# Fitting a nanobody to a helix-turn-helix regulator

A tryptophan, with its broad indole ring, marks the mostly helical site on this target, a helix-turn-helix transcriptional regulator from Microbacterium. The binder is a nanobody (VHH). Every structure here is predicted, and every statement about binding is inferred from those predictions, never measured.

Target sequence: MTTESTHSTLAGGDHIDGRHESDLPDLLTIDELSNYLQVSKQTIYYWQKIGTGPKPFKLGKHLRWNKQSVLDWLHELEVA

Starting nanobody: QVQLQESGGGLVQAGGSLRLSCAASGNNFRALLMGWYRQAPGKERELVASIFNNVYIRYADSVKGRFTISRDNAKNTVYLQMNSLKPEDTAVYYCAAIVTDLFDGTGGGGPLKYYWGQGTQVTVSS

Numbering is sequential along each chain, with no antibody scheme. Mutated residues are always the binder's, and the partners they touch are the target's. Each variant is made from, and compared with, the template: the best design so far.

## 1. L32A, N53T and G107S

Leu32 in CDR1 packs against the target's Val39 and Trp47. Asn53 in CDR2 hydrogen-bonds to the Leu37 backbone, and Gly107 in CDR3 brushes Ser40 and Gln42.

The variant underperforms in silico. Ala32 and Ser107 find no stable partners, Thr53 loses the hydrogen bond, and the pose shifts. Lost packing and lost bonding may both contribute.

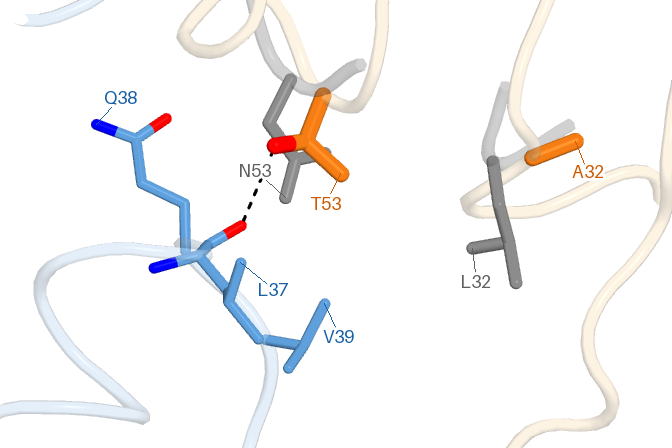
N53T and L32A near Leu37, Gln38 and Val39, with the old binder overlaid on the new pose (old side chains gray, new orange, target blue). These views use one predicted model apiece and draw its polar contacts as dashes; the text counts only contacts that most of the models share.

## 2. S50D

Ser50 in CDR2 hydrogen-bonds to the target's Glu78. Aspartate here is predicted to be severely damaging, and no reliable pose emerges. The likely cause is repulsion, since a carboxylate replaces a hydrogen-bond donor beside another carboxylate.

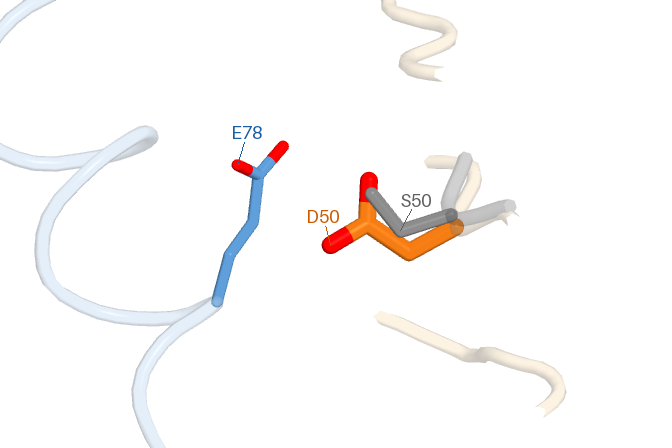
S50D beside Glu78, overlaid on the template's pose.

## 3. Y59R, G107Y and G110R

Tyr59 has no steady partner, Gly107 skims Ser40 and Gln42, and the Gly110 backbone hydrogen-bonds to Trp47. The combination is computed to be unfavorable. Its pose is too uncertain to interpret, though two bulky replacements for glycine could crowd CDR3.

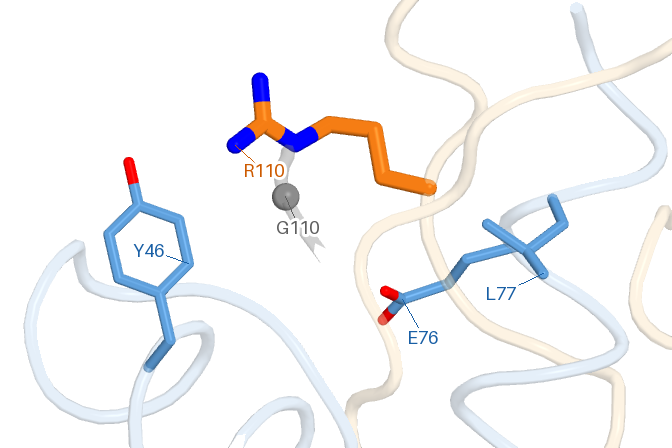
G110R with Tyr46, Glu76 and Leu77, overlaid on the template's pose.

## 4. P111T

Pro111 in CDR3 rests against the target's Tyr46. The mutation is predicted to be neutral. Thr111 only grazes Tyr46 and Ile50, so the proline's packing seems dispensable. The template stays.

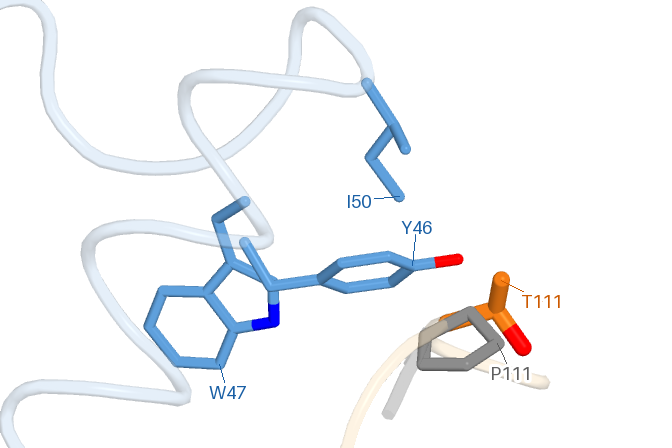
P111T near Tyr46, Trp47 and Ile50.

## 5. Y56D, I57Q and P111Y

Tyr56 in CDR2 packs against Leu71 and Leu74, Ile57 has no stable contact, and Pro111 meets Tyr46.

Together the mutations are predicted to be tolerated, but are not kept. In a shifted pose, Asp56 hydrogen-bonds to Tyr36 and the Glu21 backbone, while Tyr111 hydrogen-bonds to Tyr46. These gains may be offset by lost packing and by the like charges of Asp56 and Glu21.

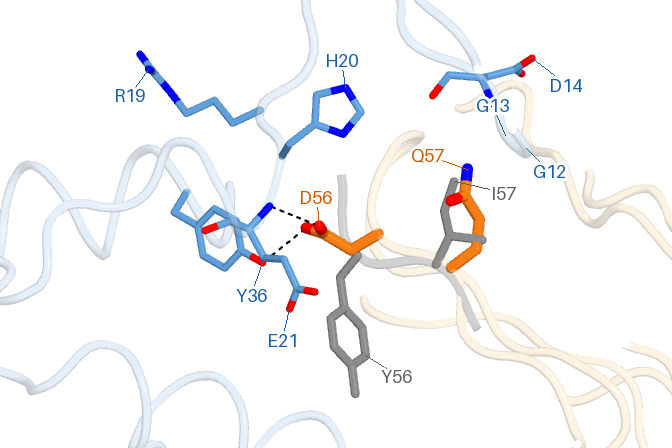
Y56D and I57Q near Arg19, His20, Glu21 and Tyr36.

## 6. G109A

The Gly109 backbone hydrogen-bonds to the target's Thr43. Alanine performs on a par with the template in silico and is not adopted. The pose shifts, and both this bond and the one from binder Gly110 to Trp47 disappear, suggesting that neither is essential.

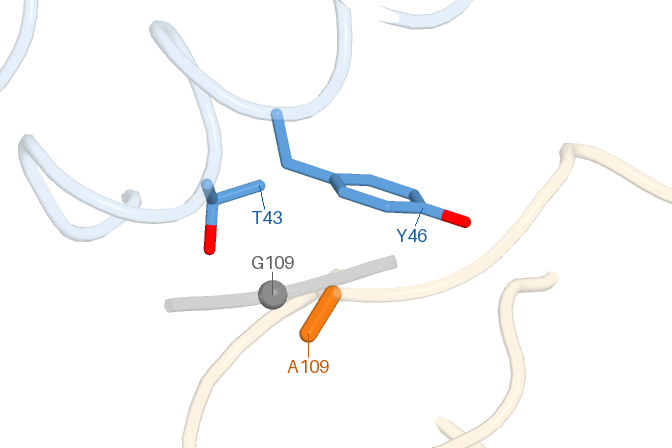
G109A beside Thr43 and Tyr46.

## 7. G107D

Gly107 lies at the edge of Ser40 and Gln42. The change is predicted to be neutral, leaving the template in place. Asp107 hydrogen-bonds to Ser40 and Thr43, but such bonds may do little more than replace those made with water.

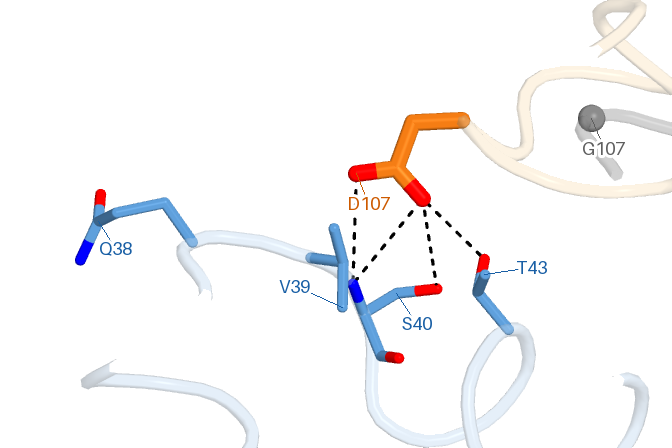
G107D near Ser40 and Thr43, with the old binder overlaid on the new pose.

## 8. G108S

Gly108 lightly brushes Ser40, Gln42 and Thr43. Serine is predicted to be tolerated and is not retained. Although the pose moves, Ser108 touches the same residues just as faintly.

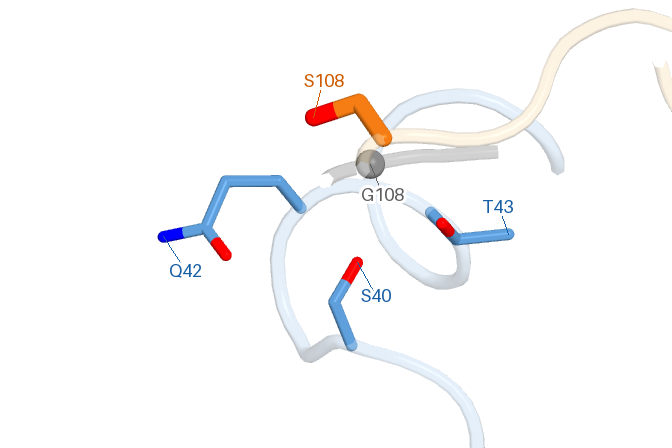
G108S alongside Ser40, Gln42 and Thr43.

## 9. Y56R

Tyr56 lies against the target's Leu71 and Leu74. This variant outperforms the template in silico and replaces it.

Arg56 forms salt bridges with Glu21 and Glu78 while still packing on Leu74. Arginine probably suits the spot because its aliphatic stem can lie along the leucine while its charged tip reaches the acids. Positive charge looks helpful rather than obligatory, since the variant carrying Asp56 held level. The gain comes even though binder Ser50 loses its bond to Glu78.

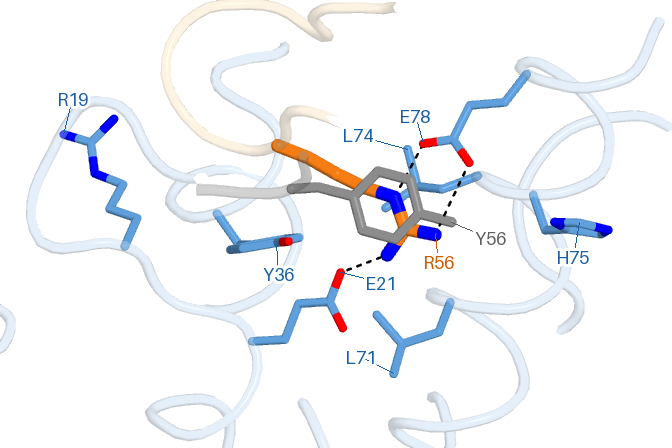
Y56R among Glu21, Leu71, Leu74 and Glu78.

## 10. R30Y

Arg30 in CDR1 hydrogen-bonds to the Gln38 backbone. Tyrosine is predicted to be deleterious. It finds no lasting partner, and CDR3 loses contacts with Thr43, Tyr46 and Trp47. The local change does not explain these losses in another loop.

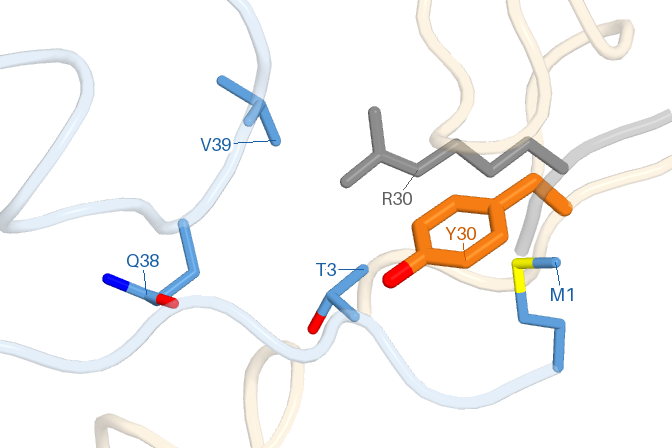
R30Y near Gln38 and Val39.

## 11. T100Y

Thr100 in CDR3 makes no steady contact with the target. The mutation is predicted to be advantageous, and it joins Arg56 in the template.

Tyr100 packs against Thr43 and Trp47, and binder Leu32 gains contact with Trp73. The larger ring probably covers surface that threonine could not reach, outweighing the loss of the bond from Arg30 to Gln38.

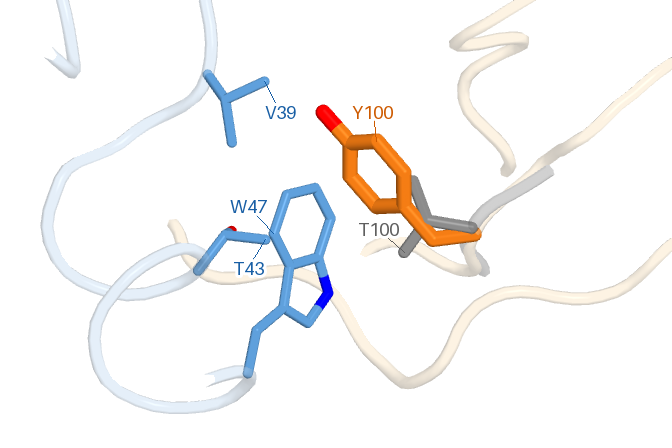
T100Y with Val39, Thr43 and Trp47.

## 12. L32Y

Leu32 now packs against the target's Trp47 and Trp73. Tyrosine is computed to be highly unfavorable and yields no dependable pose. A rigid ring with a polar tip may not fit the space that leucine occupies.

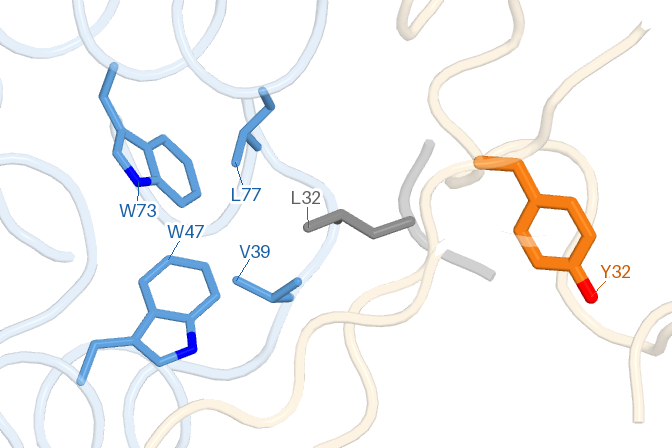
L32Y among Val39, Trp47, Trp73 and Leu77.

## 13. I98V

Ile98 in CDR3 packs against Leu77. Valine is predicted to be neutral, so isoleucine stays. The shorter side chain hardly reaches Leu77, but binder Tyr114 regains its packing on Ala80, perhaps in compensation.

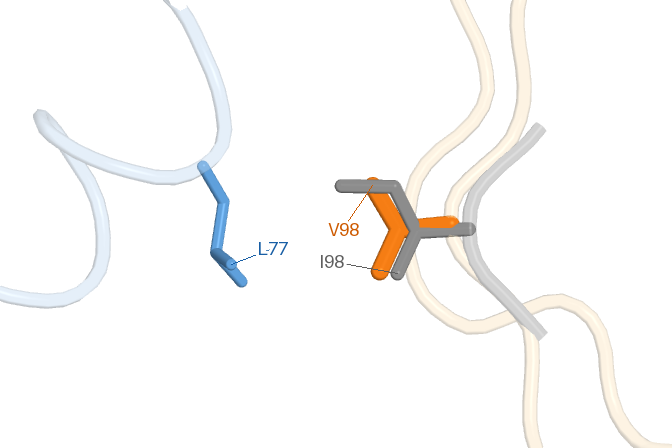
I98V beside Leu77.

## 14. N28G, R56F and Y100T

Asn28 has no stable partner, Arg56 pairs with Glu21 and Glu78, and Tyr100 covers Thr43 and Trp47.

The variant underperforms by a wide margin in silico. In a shifted pose, Phe56 packs against Ile16, Tyr36, Leu71 and Leu74 but cannot form salt bridges, and Thr100 holds nothing. Removing both earlier gains is the likely cause, though their shares cannot be separated.

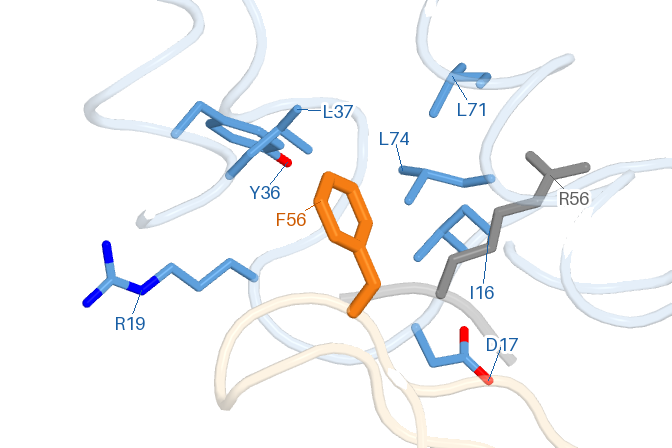
R56F near Ile16, Tyr36, Leu71 and Leu74.

## 15. N54S, Y59F and L112F

Asn54 grazes Glu4 and Gln38, Tyr59 grazes Leu10, and Leu112 in CDR3 packs against Trp47.

The set is predicted to be strongly deleterious. Yet Phe112 contacts Trp47, Trp73 and Leu77, Phe59 meets Asp14, and Ser54 brushes Ile16 and Asp17. These contacts do not explain the drop, a reminder that more packing need not mean a better design.

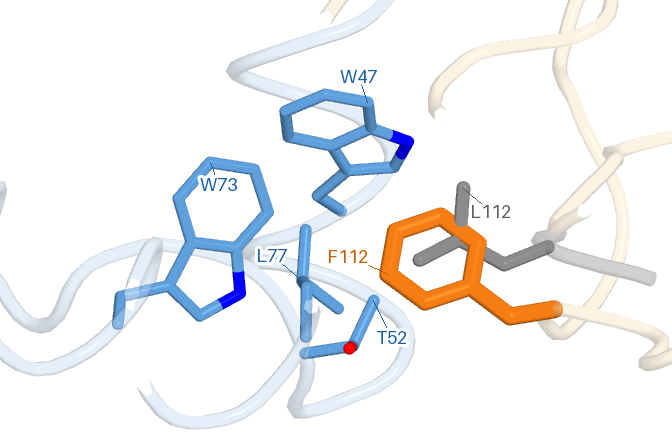
L112F among Trp47, Trp73 and Leu77.

## 16. G108D

Gly108 still only skims Ser40, Gln42 and Thr43. Aspartate is predicted to be tolerated, and the template is unchanged. Asp108 hydrogen-bonds to Ser40 and packs against Gln42, but binder Gly107 loses its own bond to Ser40 and Tyr100 leaves Thr43, apparently an even trade.

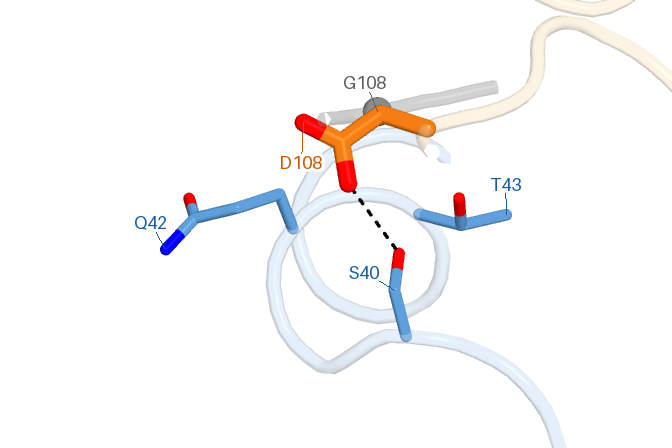
G108D near Ser40, Gln42 and Thr43.

## 17. I98F, G108E and Y114H

Within CDR3, Ile98 packs against Leu77, Gly108 skims Ser40, Gln42 and Thr43, and Tyr114 lightly touches Leu77 and Ala80.

The combination is predicted to be beneficial, and all three mutations enter the template. Phe98 spans Leu77 and Ala80, His114 packs on Ala80, and Glu108 lies against Gln42. Binder Leu112 also reaches Trp73. Fuller coverage of the target's C-terminal end is a plausible reason, but no single mutation can be credited.

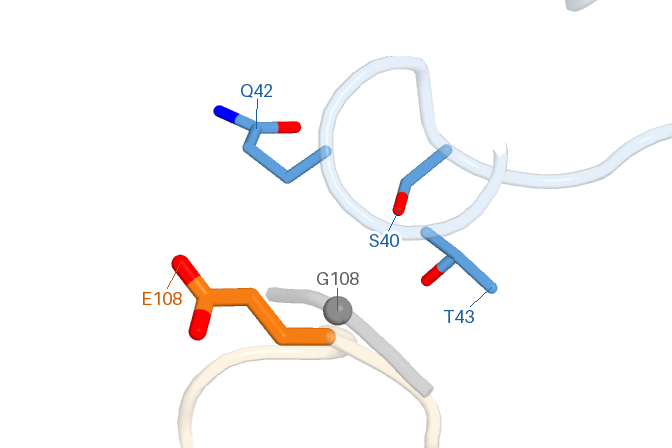
G108E with Ser40, Gln42 and Thr43.

## 18. L33R, Y100F and P111L

Leu33 in CDR1 packs against Leu77 and Glu78, Tyr100 against Val39, Thr43 and Trp47, and Pro111 against Tyr46.

The mutations are predicted to be very damaging, with no trustworthy pose, and are discarded. Burying arginine's charge beside Leu77 could be costly, but the other two changes may also matter.

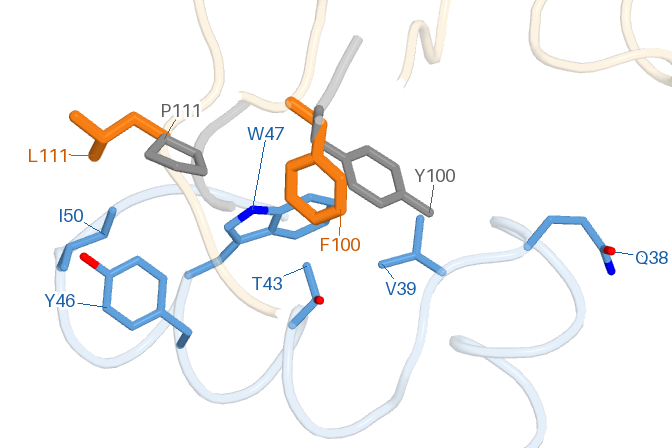
Y100F and P111L near Val39, Thr43, Tyr46 and Trp47.

## What this target wants from a binder

The best design is variant 17, carrying Y56R, I98F, T100Y, G108E and Y114H. It far outperforms the starting nanobody in silico, and its interface is predicted with confidence.

Final nanobody: QVQLQESGGGLVQAGGSLRLSCAASGNNFRALLMGWYRQAPGKERELVASIFNNVRIRYADSVKGRFTISRDNAKNTVYLQMNSLKPEDTAVYYCAAFVYDLFDGTGEGGPLKHYWGQGTQVTVSS

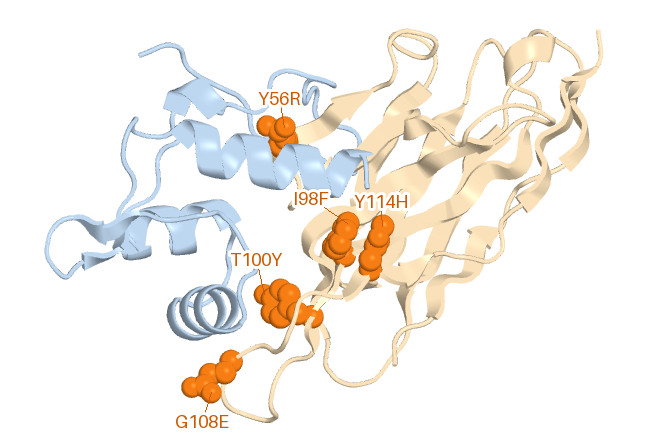
The final complex, with the target pale blue, the binder pale orange and the side chains that differ from the start as orange spheres.

The predictions favor nonpolar cover for the target's Trp47, Trp73, Leu74 and Leu77. The binder supplies this with an aromatic ring at position 100, leucines at 32, 33 and 112, and Phe52. Phe98 and His114, favored as part of a set with Glu108, extend the cover to Ala80.

At the target's Glu21 and Glu78, the predictions favor long, positive side chains, supplied by binder Arg56 and Arg58. Binder Arg30, Tyr37 and Asn53 add hydrogen bonds to the target's backbone.

Binder positions 107, 108, 109 and 111 tolerate the single mutations tried, but their new hydrogen bonds bring no predicted gain. The predictions argue against an acid at binder position 50, next to the target's Glu78, and against tyrosine at binder position 30 or 32.